# A helical minibinder for a cyclic nucleotide-binding domain protein

The target was a cyclic nucleotide-binding domain-containing protein from Oceanospirillaceae.

Target sequence: MLSKLDDSKLKLLAFTSRLVEYRAGDYLFYKDDPADDVYLIMQGEAEVMAKPDCDEESCTEKVVLTRTSGDLIGEMAVISKQGRSAAIRARDGLKVLRIEGDMFVKLLTSNSDVALDVMRQLSDKLAEAQETNNLLQRQLSTQVCGGP

Starting sequence of the 94-residue minibinder: SILDLVGPSAYDEVKELLDTAELVEHGDLSKAERKAKIDYAISILDEIADKISADVYFYLGQKIFIAMLDSGFDDEAYAFIDKAYEKVVEMRNS

The site spanned two mostly helical stretches of the target, K11 to R18 and E100 to N111. It combined the nonpolar side chains of L12, A14, F15, M103 and L107 with polar ones, including K11, K106 and S110. The binder faced it mainly with helices 3 and 4.

All structures here were predicted, and every outcome was computed from their interfaces rather than measured. Each variant was made from the running best, initially the starting design, and compared with it.

## The faces of helices 3 and 4

Variant 1 combined F58W and F65N in helix 3. Binder F58 had rested against target A14 and F15, and F65 against target T16, M103 and L107. Predicted affinity decreased, and the starting design stayed the running best. The variant could not be placed reliably on the target. A polar amide may have suited that largely nonpolar patch poorly, but the bulkier tryptophan could also have contributed.

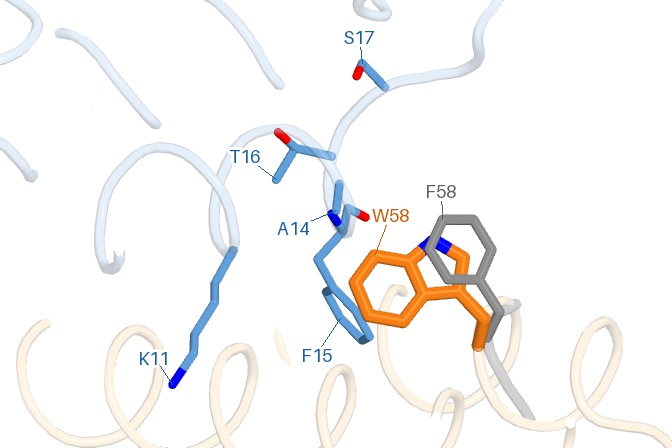
F58W overlaid on the earlier design's pose near target A14, F15 and S17, with the old side chain gray, the new one orange and target residues blue. Here and below, any dashes link polar atoms that lie close in one sampled model; the text follows the consensus of the predictions, so the two can differ.

Variant 2 made I81A and E86D in helix 4. Binder I81 had contacted target L12 and F15, while E86 had only grazed target K11. The pair was expected to enhance affinity and became the running best. A81 kept the F15 contact, binder D86 and D82 both formed salt bridges with K11, and binder F65 gained contacts with L12 and F15. The helices may have settled into a better fit, although neither edit could be credited alone.

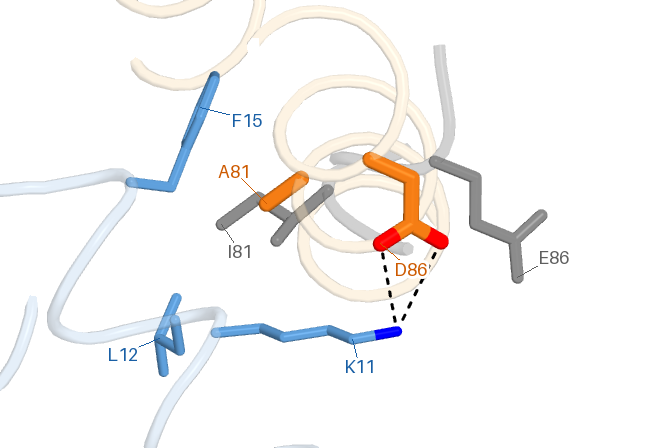
I81A and E86D beside target K11, L12 and F15.

Variant 3 introduced F58R and I66G. Binder F58 had lain against target F15, and I66 against target M103 and K106. Predicted affinity increased, and both edits were carried forward. R58 still touched F15 and added a hydrogen bond to the backbone of target S17. G66 hardly reached K106, but binder L69 now met that lysine, and binder Q62 met target T16. Arginine can both pack and donate hydrogen bonds, while glycine may have let its neighbors approach more closely.

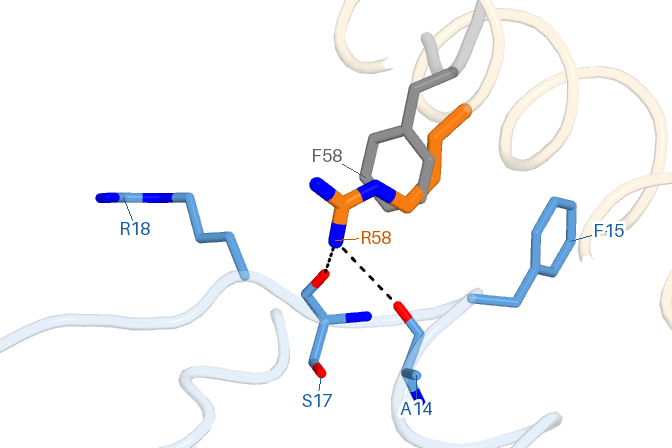
F58R with target A14, F15, S17 and R18.

Variant 4 paired F65L with D86S. Binder F65 had contacted target F15, T16, M103 and L107, and D86 had formed a salt bridge with target K11. The variant scored far below the running best and was dropped. No dependable binding geometry emerged. Leucine offers less surface than phenylalanine and serine has no charge, so either edit could have been costly.

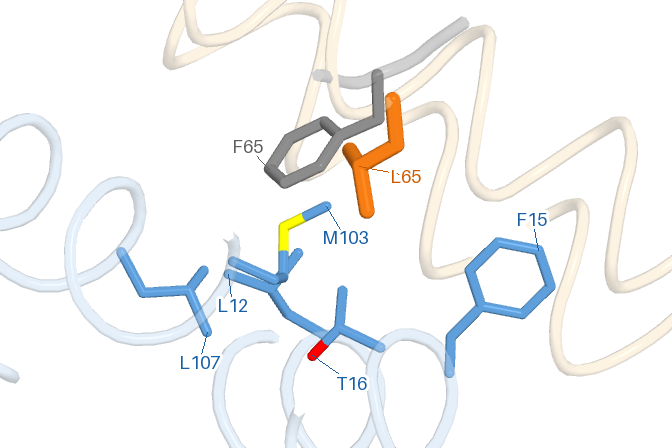
F65L among target L12, F15, T16, M103 and L107.

Variant 5 made R58F and G66D. Binder R58 had engaged target F15 and the S17 backbone, while G66 had just brushed target K106. The edits were expected to reduce affinity and were not kept. F58 retained the F15 contact without the hydrogen bond. D66 touched target M103 and formed a salt bridge with K106, but binder Q62 lost its packing against target T16, and binder L69 lost target K106 and S110. The new salt bridge apparently did not repay these losses.

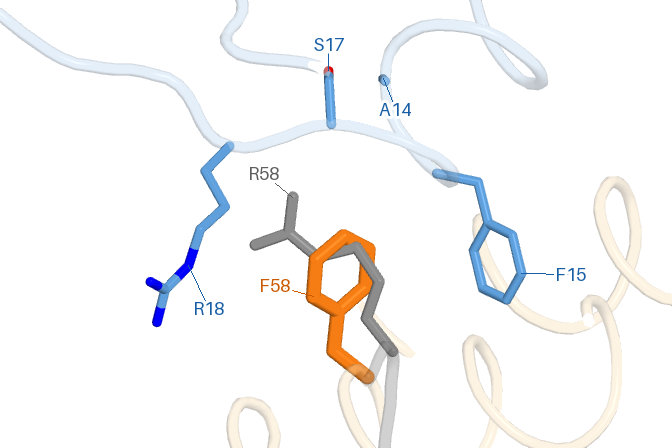
R58F with target A14, F15, S17 and R18.

## Helix 1 and the surfaces around target F15 and K106

Variant 6 carried E25D in helix 1, where the glutamate had made only marginal contact with target K106. Predicted affinity was essentially unchanged, and the running best kept E25. The shorter aspartate made no persistent target contact, suggesting that little had been at stake.

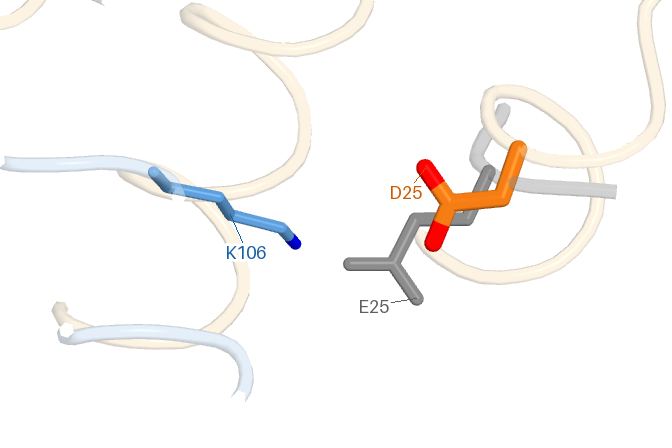
E25D near target K106.

Variant 7 combined A81Y and A84F, replacing two binder alanines that had both touched target F15. It was far inferior by the score and was set aside. The prediction gave no reliable arrangement of the complex. Two aromatic rings may have overcrowded the space around F15, though their effects were not separated.

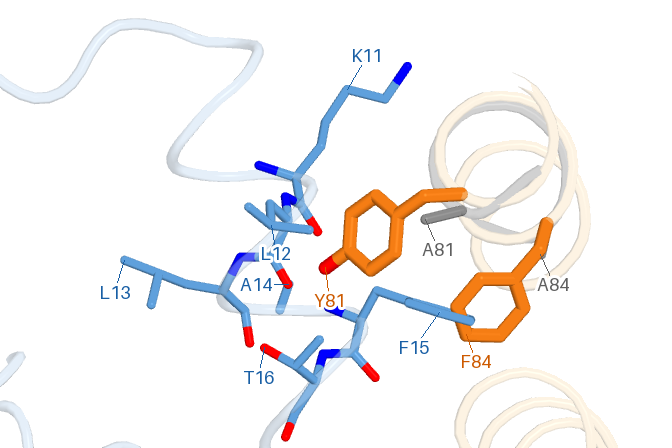
A81Y and A84F overlaid on the earlier design's pose, beside target K11 through T16.

Variant 8 made E25R and L69D. Binder E25 had skimmed target K106, while L69 had rested against K106 and S110. Predicted affinity decreased sharply, and neither edit was retained. The variant's position on the target was uncertain. Leucine can pack along the hydrocarbon part of a lysine, which aspartate does poorly, but the charge reversal at position 25 may also have mattered.

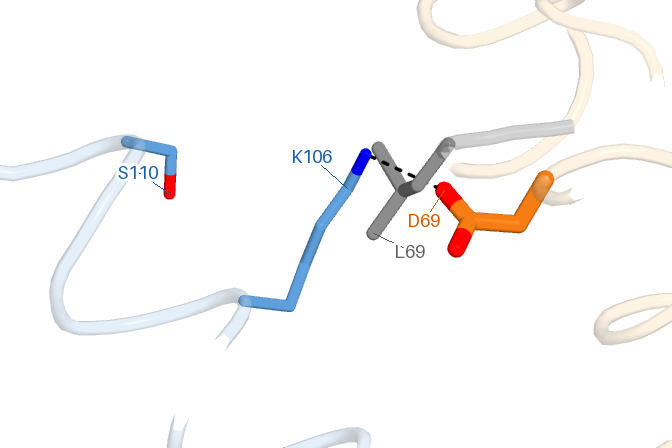
L69D beside target K106 and S110.

Variant 9 paired L69Y with D74S. Binder L69 had contacted target K106 and S110, and D74 had lightly touched S110. This variant scored far below the running best, which stood. It yielded no trustworthy contacts to examine. Tyrosine may have been too large for the position, or the aspartate may have helped to stabilize helix 4.

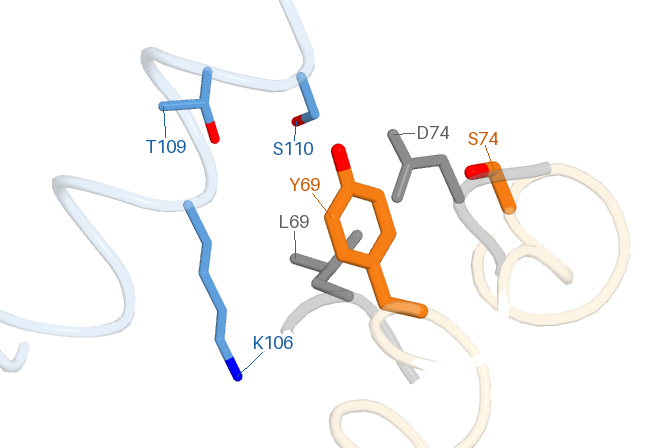
L69Y and D74S with target K106, T109 and S110.

## Aromatic contacts near target L107

Variant 10 carried F65Q alone, replacing the ring that had lain against target F15, T16, M103 and L107. The edit was expected to reduce affinity greatly and was discarded. No convincing bound arrangement was found, and this time the loss could be assigned to one position. Together with the asparagine and leucine variants, it suggested that this patch preferred a large, flat, nonpolar side chain.

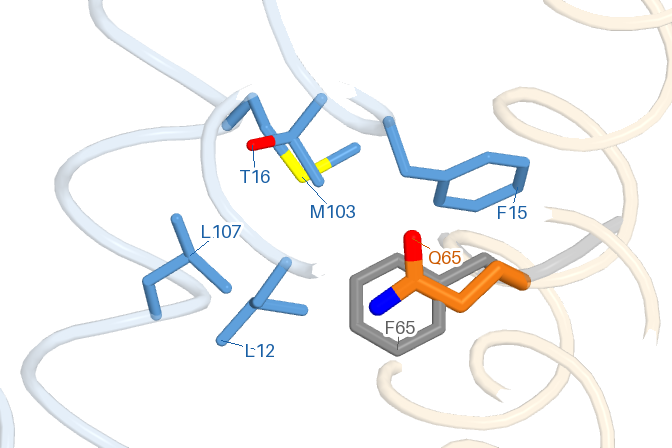
F65Q overlaid on the earlier design's pose, among target L12, F15, T16, M103 and L107.

Variant 11 combined K63R and Y78L. Binder K63 had scarcely reached target E100, whereas Y78 had contacted target L12, L107 and N111 and formed a hydrogen bond with S110. Predicted affinity decreased steeply, so the running best remained. R63 had no steady partner, and L78 kept only L12. Losing the tyrosine's reach and hydroxyl group was the likelier cause, although that edit was not tested alone.

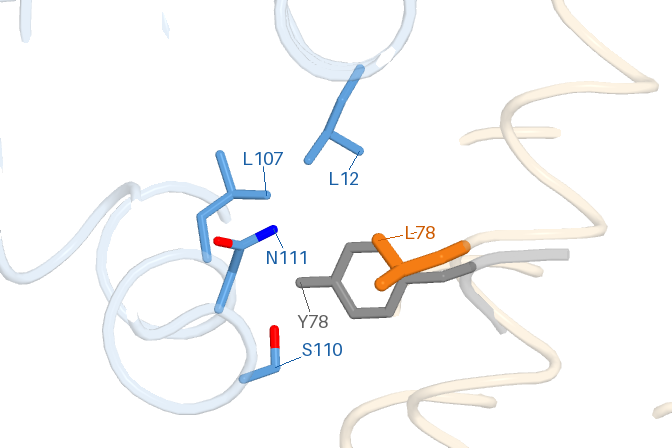
Y78L with target L12, L107, S110 and N111.

## Positions around target K11 and K106

Variant 12 made D82E at a binder aspartate that had formed a salt bridge with target K11. It was inferior by the score, and D82 stayed. The glutamate held no lasting target contact. Because the charge was the same, the extra methylene group probably left the carboxylate poorly placed for the lysine.

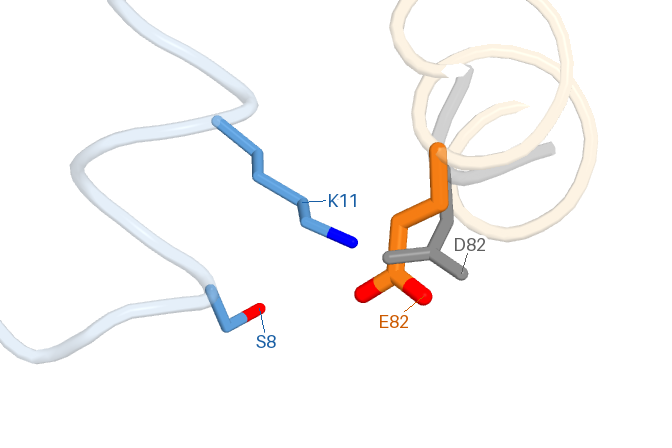
D82E near target S8 and K11.

Variant 13 carried E25I, replacing the glutamate at the fringe of target K106. It scored about level with the running best and was not adopted. I25 had no consistent contact with the target. Similar results for an acid and a hydrophobic residue suggested that this position contributed little.

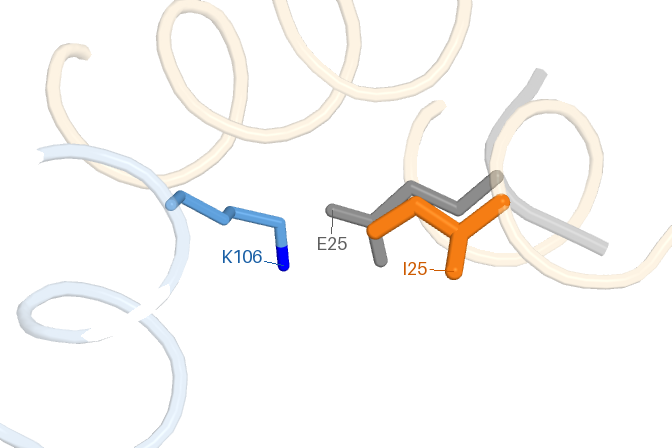
E25I near target K106.

Variant 14 paired D82Y with Y85L. Binder D82 had formed its salt bridge with target K11, and Y85 had covered target K11, A14 and F15. The variant was far inferior by the score and was dropped. Y82 contacted target S8 and K11 and hydrogen-bonded to the S8 backbone, while L85 kept the same partners as Y85. However, binder D86 also lost its salt bridge with K11. Losing both charge pairs plausibly outweighed the new contacts, though the smaller leucine may also have packed less well.

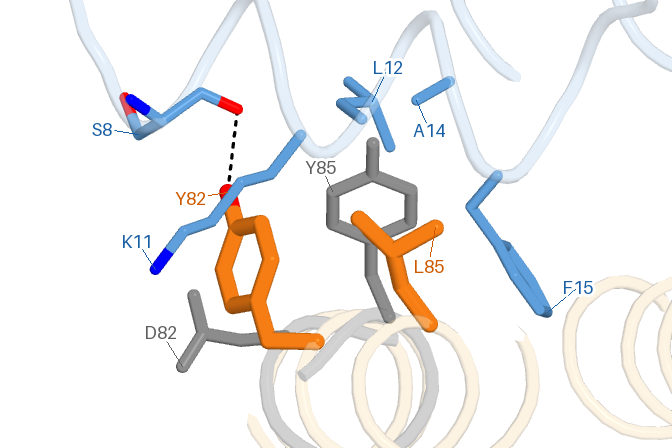
D82Y and Y85L with target S8, K11, L12, A14 and F15.

Variant 15 made A81M, where the alanine had touched only target F15. Predicted affinity increased, and the variant became the running best. M81 reached target K11 and L12 as well as F15, and binder R58 gained a hydrogen bond to the F15 backbone. Meanwhile, binder Y78 lost target L107, and binder E25 came near the like-charged target D102. Flexible, unbranched methionine probably fitted this space more easily than isoleucine or tyrosine, although both comparisons involved other edits.

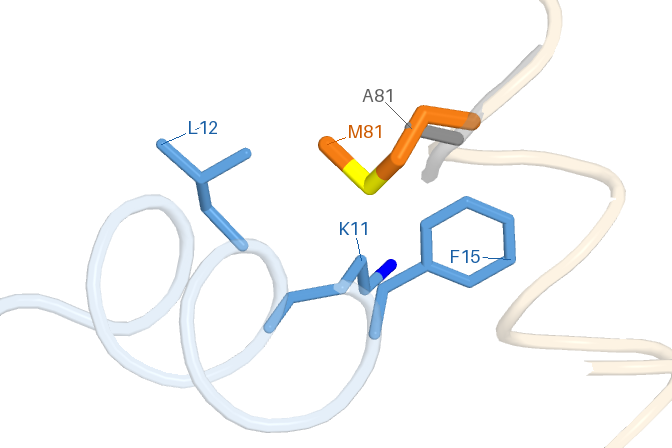
A81M beside target K11, L12 and F15.

## The whole interface

Variant 15 was the overall best, differing from the start by F58R, I66G, I81M and E86D. It scored far above the starting design, and its interface was predicted with confidence.

Final sequence: SILDLVGPSAYDEVKELLDTAELVEHGDLSKAERKAKIDYAISILDEIADKISADVYRYLGQKIFGAMLDSGFDDEAYAFMDKAYDKVVEMRNS

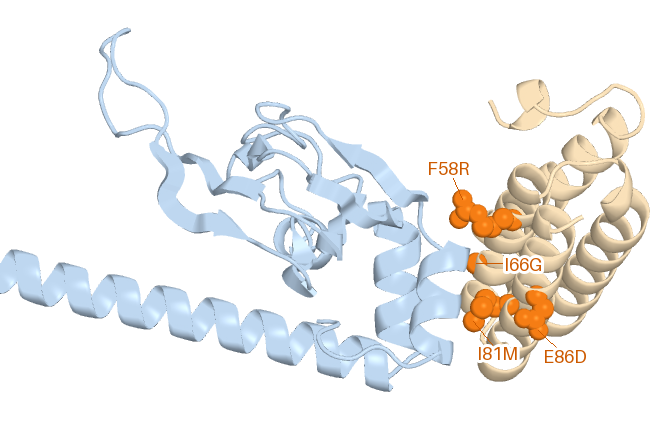
The final complex, with the target pale blue, the binder pale orange and side chains that differ from the start as orange spheres.

## What the target wants from a binder

The predictions favored a nonpolar center built on binder F65, whose ring spanned target L12, F15, T16, M103 and L107. Around target F15, the preferred combination was a flexible methionine at binder position 81, a small alanine at 84 and a tyrosine at 85. Leucine at 69 lay against target K106 and S110, with glycine at 66 apparently leaving it room.

Around that center, the predictions favored side chains that both packed and formed hydrogen bonds: binder R58 and Q62 toward the target backbone near F15, and binder Y78 toward target S110. Binder aspartates at 82 and 86 paired with target K11, binder D70 with target K106, and binder K63 with target E100. Binder position 25 tolerated aspartate or isoleucine.

The predictions disfavored replacing the ring at binder position 65 with a polar side chain, and lengthening the acid at 82. Less directly, the paired edits argued against aromatic bulk at 81 and 84 together, an acid or an aromatic ring at 69, trimming Y78, and giving up the salt bridges to target K11.